Student: The target is a glutamine amidotransferase domain-containing protein from Azospirillaceae.

Target sequence: MRILVIQNSQRAPAGLLGQYLVEFGADLVTVTPPEGESLPADTAEFDAALVLGGPQFAGDDESNPYLPAQLDLMRGFAAGGKPVLGVCLGAQLLARAHGARVYKHSLMERGFRPIARTTAGADDPLLNALGSQRHIMQWHYDTFDLPAGAVLLATGPDCANQAFRLGDSQYGLQFHPEVDAAIVRDWVEMYKTEAEPEEDHAAVARQMDAELAEHLDEASEFVRDLARNWMELVREKTPRVSR

Starting minibinder: NILEVDVIAFRKNDKGKYELVAQRVVDKDKDDEEALEEAIEELKEEYPDHIRMTVVDQKELGYVNIILALA

Backbone model:
Amino acid sequence: MRILVIQNSQRAPAGLLGQYLVEFGADLVTVTPPEGESLPADTAEFDAALVLGGPQFAGDDESNPYLPAQLDLMRGFAAGGKPVLGVCLGAQLLARAHGARVYKHSLMERGFRPIARTTAGADDPLLNALGSQRHIMQWHYDTFDLPAGAVLLATGPDCANQAFRLGDSQYGLQFHPEVDAAIVRDWVEMYKTEAEPEEDHAAVARQMDAELAEHLDEASEFVRDLARNWMELVREKTPRVSR
Amino acid sequence: NILEVDVIAFRKNDKGKYELVAQRVVDKDKDDEEALEEAIEELKEEYPDHIRMTVVDQKELGYVNIILALA
């Protein structure tokens, strides 16, 4: 299965999600549009797309001229019945590609937060793996309205729109299932360089290490199951020679 | 996800973090908005402080975060 990976930041790689997808038989083809790499012209060579997070505002085409082409590709995958999985920015872009508003949320989410599965999520082939609640890494200021016809699969106390499905194969996740400890620590180091000078950076790092120790193993179990379930969906949606 | 509505409740714990405390499912096939309001009121009575609720109606994707006063 050839999967297009759109990586919108060097700091936001496919992580554990990418590792498990490869373990389950994916051939990942990564494109980094902010680094000047061209997006493919269409979806013909790919069975699915994974669209990762990044620092861009999902509505700012002027600063990020590669975004309109990502939206076009996402719509192309949907029109071809090919799965899309969007993570954070990728979920916001997926929602926008299908007519939904993207905007800055009134509450920022940063760190491991509770994500609760809806009744629809319990019946969903991808999100049933979440369980009733799981603490998963969040790092976002922006969010989205649900596109028309979407099904909400998971929610949270600060940001309601945590996971959605459109049709049977288009998924957006506001949270970050893909992170490992190195990625989270890299984000903490980036935040320290952007934070107020008088903030106790050692305490911020210690708090995040405590959250990693408490929640990462449970979150990692979810991402392995998520990767397995998504690969099954990709195989189901991919025409193949009879065996 | 046709006529069912989720009421998903989070309560702030002693560490100041929200945790899931309840999920109620309300069947709207009878056009019974009273059942939804009763589920919400039942949860407010059960968890009188520090509760937030998300109401997930897949036909009318609207969300209600109910923050009860810190009393």

Tutor: All structures and binding effects discussed here are inferred by computation, not observed in experiments.

Student: What does Phe10Gln/Tyr18Phe do to the binder?

Tutor: It ranks lower than the start. Phe10, on the first strand, lies against the target's Pro114, Ala116, Gly156 and Pro157. Gln10 hydrogen-bonds to target Gln133 and the Pro114 backbone, but of that nonpolar patch it covers only Pro157. Phe18 keeps the tyrosine's contact with the same proline. Lost coverage is a plausible cause, though either substitution could be responsible.

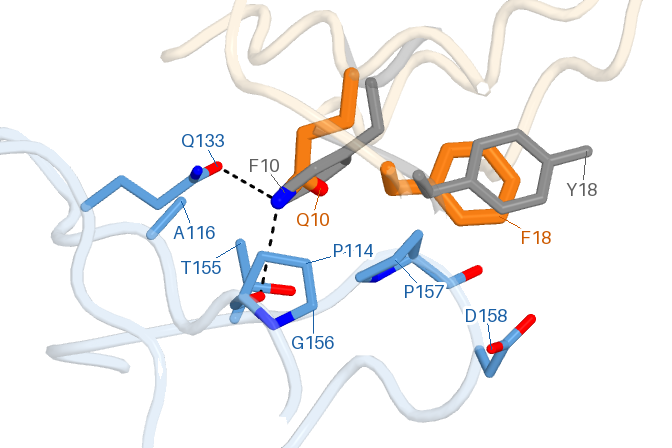
Phe10Gln/Tyr18Phe near target Pro114, Gln133 and Pro157, with old side chains gray, new ones orange and target residues blue. Throughout, dashed lines are the polar contacts of just the one model drawn; some don't hold up in repeat predictions, and the text doesn't count them.

Student: What about Ile8Tyr?

Tutor: Predicted binding is much weaker. Ile8, also on the first strand, rests against target Thr118 and Thr155. Tyrosine reaches both and adds a hydrogen bond to the target's Thr119 backbone, but binder Asp6 and Val56 lose their packing against Thr118. The larger ring may disturb the fit of its neighbors.

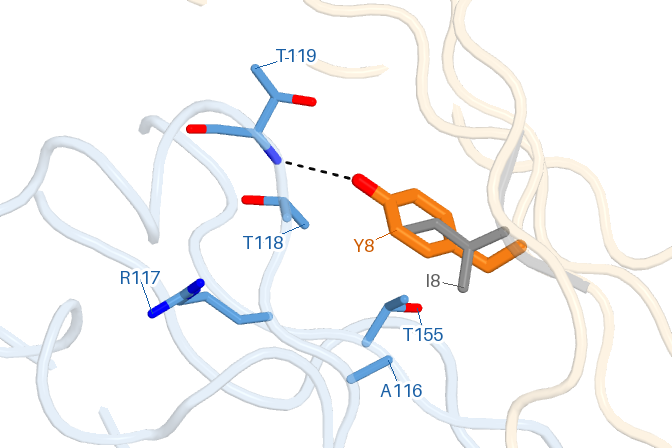
Ile8Tyr beside target Thr118, Thr119 and Thr155.

Student: How does Asn1Leu/Glu4Ser fare?

Tutor: Its rank is essentially unchanged, so the start remains the incumbent. Position 1 has no lasting target contact with either side chain, and Ser4 gives up only a glancing touch on target Thr119.

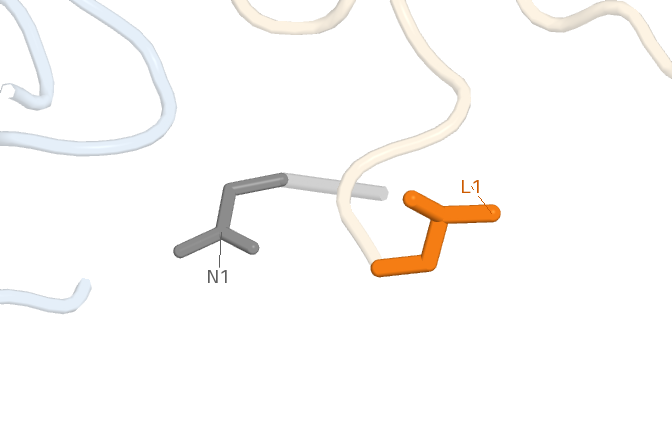
Asn1Leu, with the old binder laid onto the new pose and no target residue close enough to draw.

Student: And Asp6Phe/Arg52Met?

Tutor: Predicted affinity decreases sharply. On the first strand, Asp6 hydrogen-bonds to the side chain and backbone of target Thr119. On the third, Arg52 forms a salt bridge with target Asp158 and a hydrogen bond to the Pro157 backbone. Neither nonpolar replacement can supply those bonds, but the model finds no reliable placement for this design, so the new contacts are unknown.

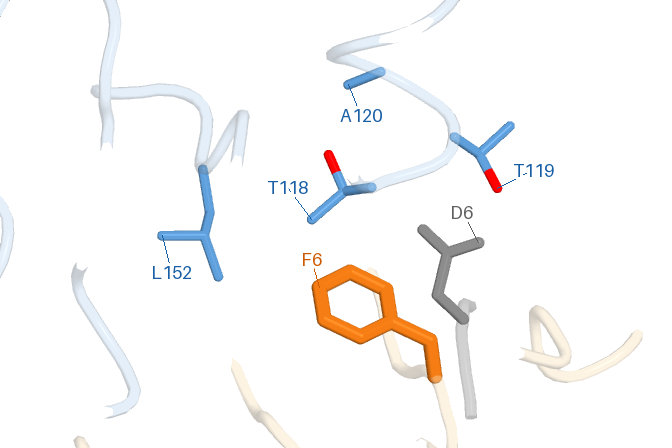
Asp6Phe with target Thr118, Thr119, Ala120 and Leu152.

Student: What happens with Phe10Trp?

Tutor: It ranks about level with the incumbent and is not kept. Tryptophan covers the same patch as phenylalanine and also reaches target Thr155. However, binder Ile8 trades target Thr118 and Thr155 for Ala116, and binder Leu20 loses its backbone hydrogen bond to target Gln133. Gains and losses may cancel.

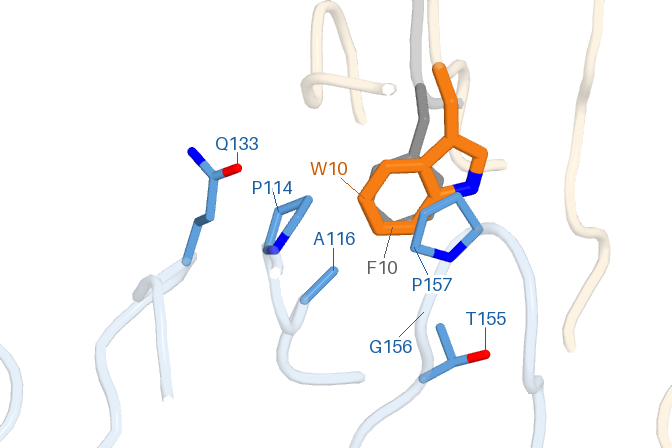
Phe10Trp against target Pro114, Ala116, Thr155 and Pro157.

Student: Does Val25Ile make a difference?

Tutor: Predicted binding stays much the same, and Val25 remains. Both side chains only graze target Thr119 from the second strand, so the extra carbon seems to find little to do.

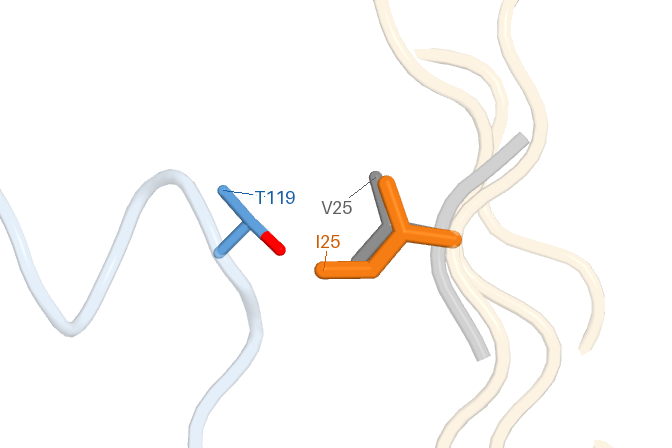
Val25Ile near target Thr119.

Student: What is the prediction for Asp14Glu/Gln58Asn?

Tutor: It is expected to enhance affinity, and this design becomes the incumbent. Loop position 14 stays clear of the target. On the third strand, Gln58 touches target Val151 and Leu152 and bonds to the Leu152 backbone, whereas the shorter Asn58 bonds to the Ala150 backbone. Binder Phe10, Leu20 and Val25 gain packing, while Asp6, Arg52 and Thr54 lose some. Asn58 seems the likelier contributor, but neither substitution is tested alone.

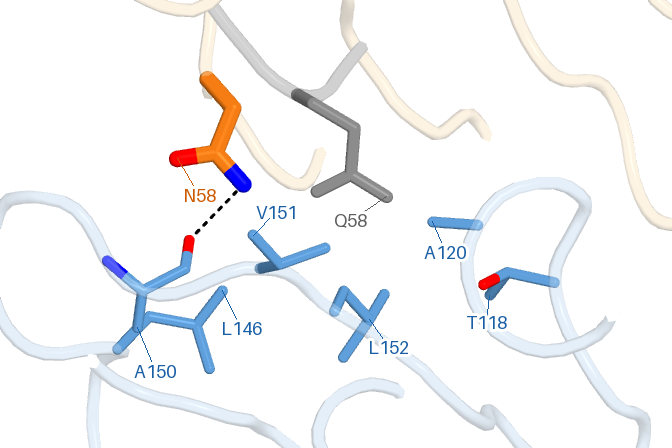
Gln58Asn beside target Ala150, Val151 and Leu152.

Student: On that background, what about Phe10Trp/Asn58Asp?

Tutor: Predicted binding is weaker. Trp10 covers the proline patch but lacks the contact that Phe10 now has with target Thr155. Asp58 loses the bond to the target's Ala150 backbone, as might be expected if an amide donor is needed there. Tryptophan alone was neutral earlier, which casts suspicion on aspartate, although the background differs and binder Leu20 again loses its bond to target Gln133.

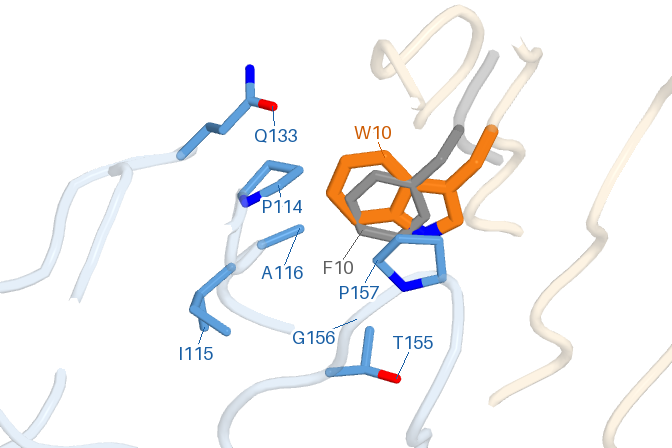
Phe10Trp with target Pro114, Ala116, Gln133 and Pro157.

Student: How does Tyr18Ala compare?

Tutor: This design ranks lower. Tyr18, on the second strand, leans on target Pro157. Alanine touches both that proline and Pro114, but the binder shifts: its Phe10 leaves target Ala116, and its Leu20 loses target Ser132 and the backbone bond to Gln133. Tyrosine may help set how the binder sits.

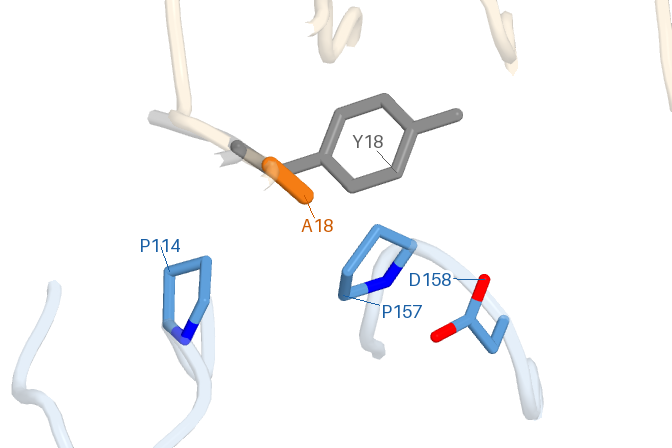
Tyr18Ala near target Pro114, Pro157 and Asp158.

Student: And Tyr18Ile?

Tutor: Predicted affinity decreases. Isoleucine also meets both target prolines, while binder Phe10, Leu20 and Val25 each lose some packing. Aliphatic bulk apparently cannot stand in for tyrosine. Since phenylalanine appears here only in a paired design, the separate roles of ring and hydroxyl remain unclear.

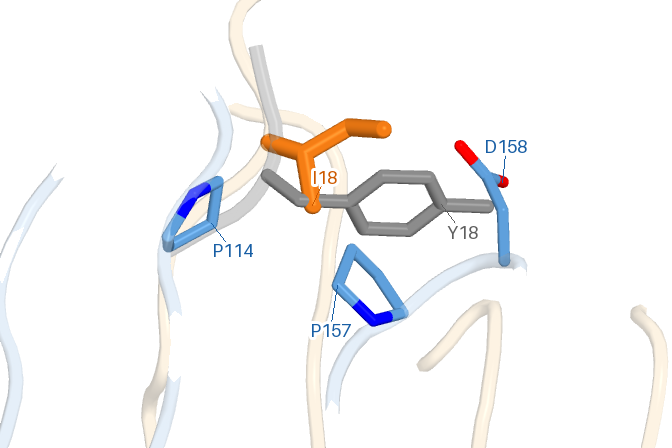
Tyr18Ile near target Pro114, Pro157 and Asp158.

Student: What comes of Asp6Ala/Leu20Met?

Tutor: It is expected to reduce affinity greatly. Ala6 has none of the aspartate's bonds to target Thr119, nor any other stable contact. Met20, on the second strand, keeps leucine's contacts with target Ser132 and Gln133 but misses Ala116. The Asp6 bonds look like the greater loss, though the pairing leaves that uncertain.

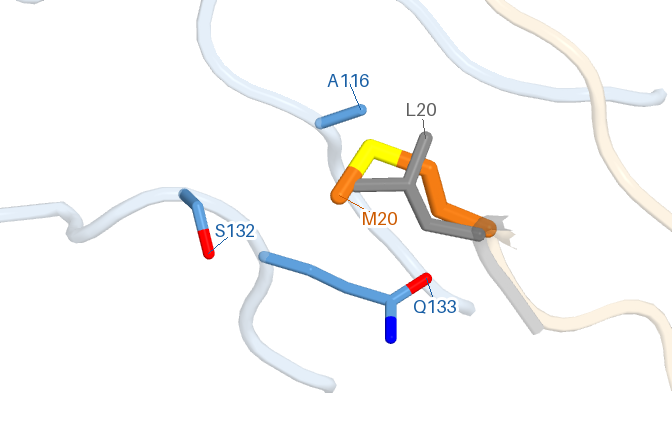
Leu20Met against target Ala116, Ser132 and Gln133.

Student: Where does Ile8Glu/Ile67Ala rank?

Tutor: Far lower, and no trustworthy binding arrangement emerges. Both isoleucines touch target Thr155, with Ile67 reaching it from the fourth strand. Putting a charge at one site while trimming the other probably undermines that shared nonpolar contact.

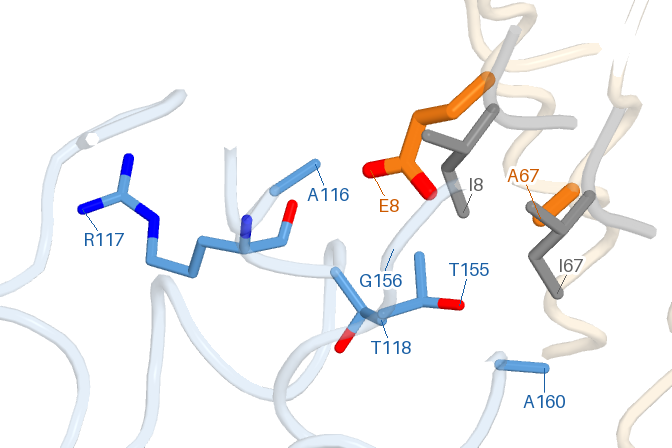
Ile8Glu/Ile67Ala around target Thr118, Thr155 and Ala160.

Student: What about Ala69Asn?

Tutor: Predicted binding is weaker. Ala69, on the fourth strand, only brushes target Pro157, and asparagine makes no lasting contact. Elsewhere, binder Arg52 and Thr54 gain contacts while Leu20 and Val25 lose some. These scattered changes offer no clear explanation.

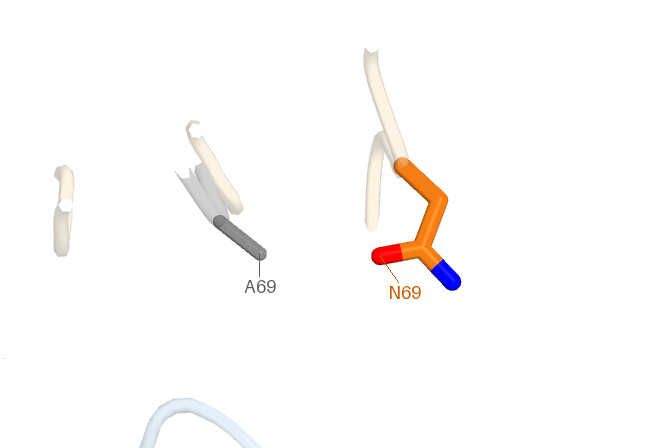
Ala69Asn, with the old binder laid onto the new pose and no target residue close enough to draw.

Student: Does reversing a charge with Glu19Lys matter?

Tutor: Predicted affinity hardly moves, and the incumbent stays. Binder Glu19 hydrogen-bonds to target Gln133 and His135 in the starting design, but in the incumbent it merely skims Gln133, as does lysine. So light a contact may explain why either charge is tolerated.

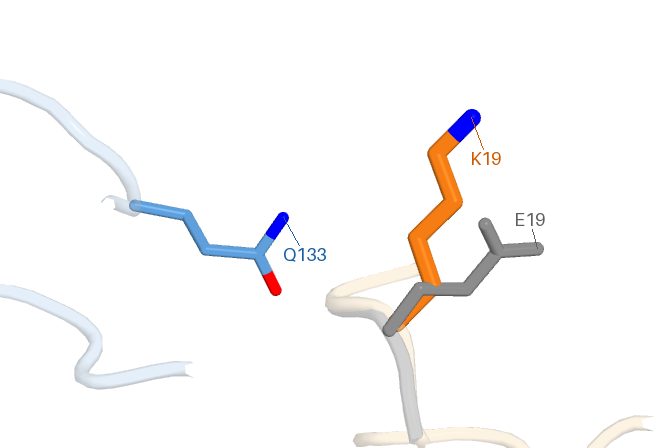
Glu19Lys beside target Gln133.

Student: How about Asn65His?

Tutor: The design ranks lower. Asn65, on the fourth strand, sits against target Leu152, and histidine loses that contact without finding another. The ring may fit poorly, although the changes elsewhere match those with Ala69Asn and may not be specific to histidine.

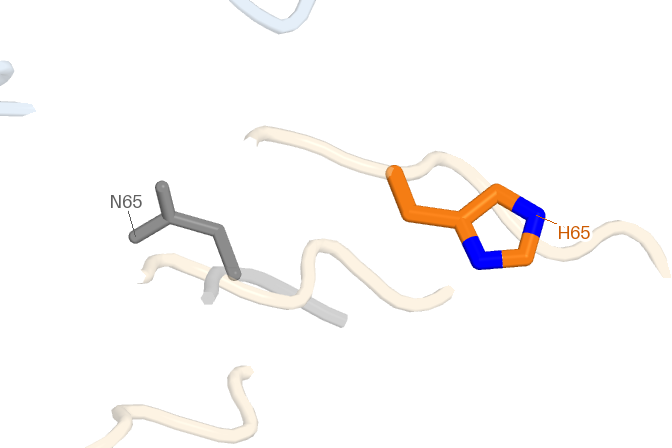
Asn65His, with the old binder laid onto the new pose and no target residue close enough to draw.

Student: What does Asp6His/Ile8Ser do?

Tutor: Predicted affinity decreases steeply. His6 still touches and hydrogen-bonds to target Thr119, but loses the bond to its backbone. The small, polar Ser8 leaves target Thr118 and scarcely reaches Thr155. Either loss could account for the result.

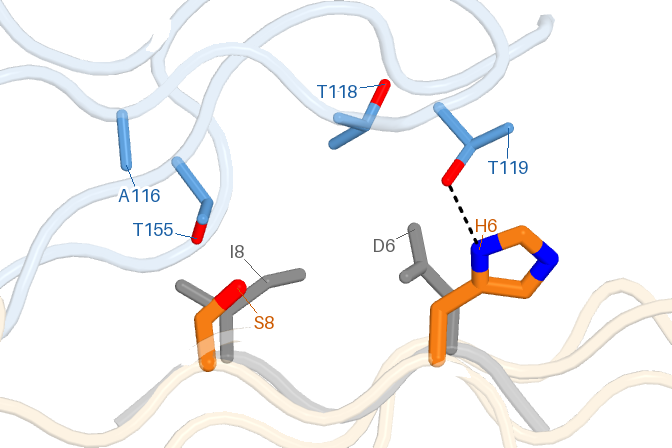
Asp6His/Ile8Ser with target Thr118, Thr119 and Thr155.

Student: And Leu61Ala?

Tutor: Predicted binding is stronger, making this design the incumbent. In a binder loop, Leu61 touches target Gly149, whereas alanine lies against Val151. Binder Glu60 takes up the Gly149 contact, and Asn58 moves its hydrogen bond from the target's Ala150 backbone to that of Leu152, against which it now also rests. The smaller side chain probably lets the loop settle more snugly.

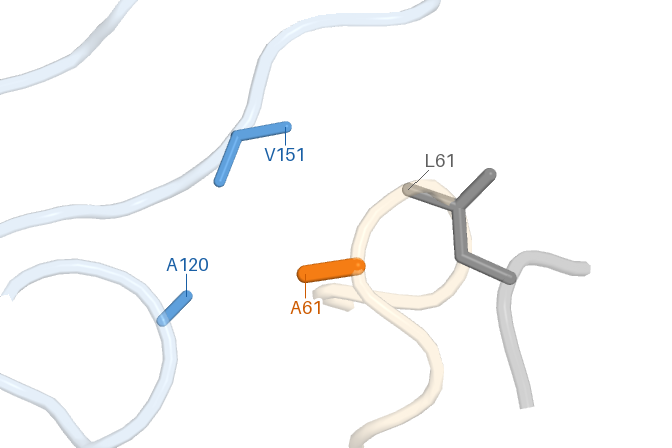
Leu61Ala near target Ala120 and Val151, with the old binder laid onto the new pose.

Student: What is the effect of Ile8Thr?

Tutor: It ranks far lower. Threonine is branched like isoleucine but smaller and more polar, and it keeps target Thr155 while losing Thr118. Binder Asn58 and Glu60 also lose their new contacts, despite hydrogen bonds gained elsewhere. Taken with the tyrosine result, this suggests that position 8 needs both the right size and a nonpolar surface.

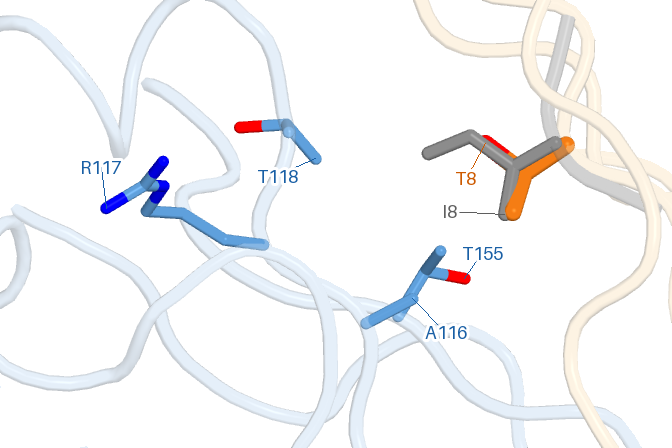
Ile8Thr beside target Thr118 and Thr155.

Student: Which design is best overall?

Tutor: The one carrying Asp14Glu/Gln58Asn/Leu61Ala. It ranks far higher than the start, and its interface is predicted with confidence.

Final sequence: NILEVDVIAFRKNEKGKYELVAQRVVDKDKDDEEALEEAIEELKEEYPDHIRMTVVDNKEAGYVNIILALA

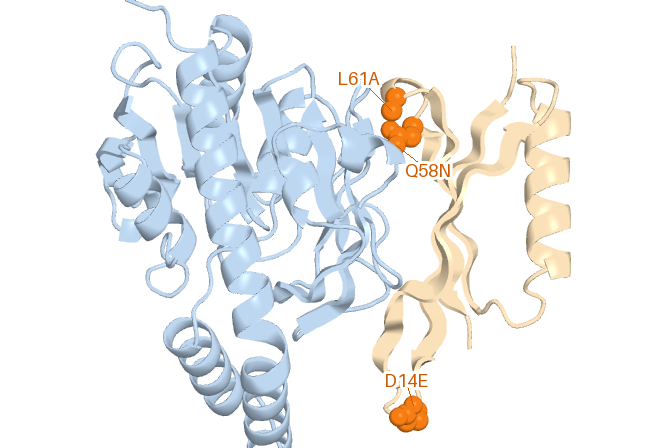
The final complex, with the target pale blue, the binder pale orange and the side chains that differ from the start as orange spheres.

Student: What does this target want from a binder?

Tutor: The predictions favor isoleucine at binder position 8, spanning target Thr118 and Thr155; every larger, polar or charged replacement tried is in a design that ranks far lower. Beside it, they favor Asp6 bonding to target Thr119, although that evidence comes from paired substitutions. An aromatic ring at position 10 suits the patch from target Pro114 to Pro157, with tryptophan offering no gain over phenylalanine, and Tyr18 is preferred over aliphatic side chains.

Near target Val151 and Leu152, the predictions favor compact residues: Asn58 for a backbone hydrogen bond, Ala61 in the loop and Asn65 alongside. Binder Leu20 against target Gln133, Arg52 paired with target Asp158, and Ile67 against target Thr155 seem worth keeping, though none is tested alone. Binder positions 1, 4, 19 and 25 tolerate the substitutions tried. The models argue against enlarging Ala69 to asparagine, placing an acid at position 58, or trading well-fitted nonpolar contacts for extra hydrogen bonds.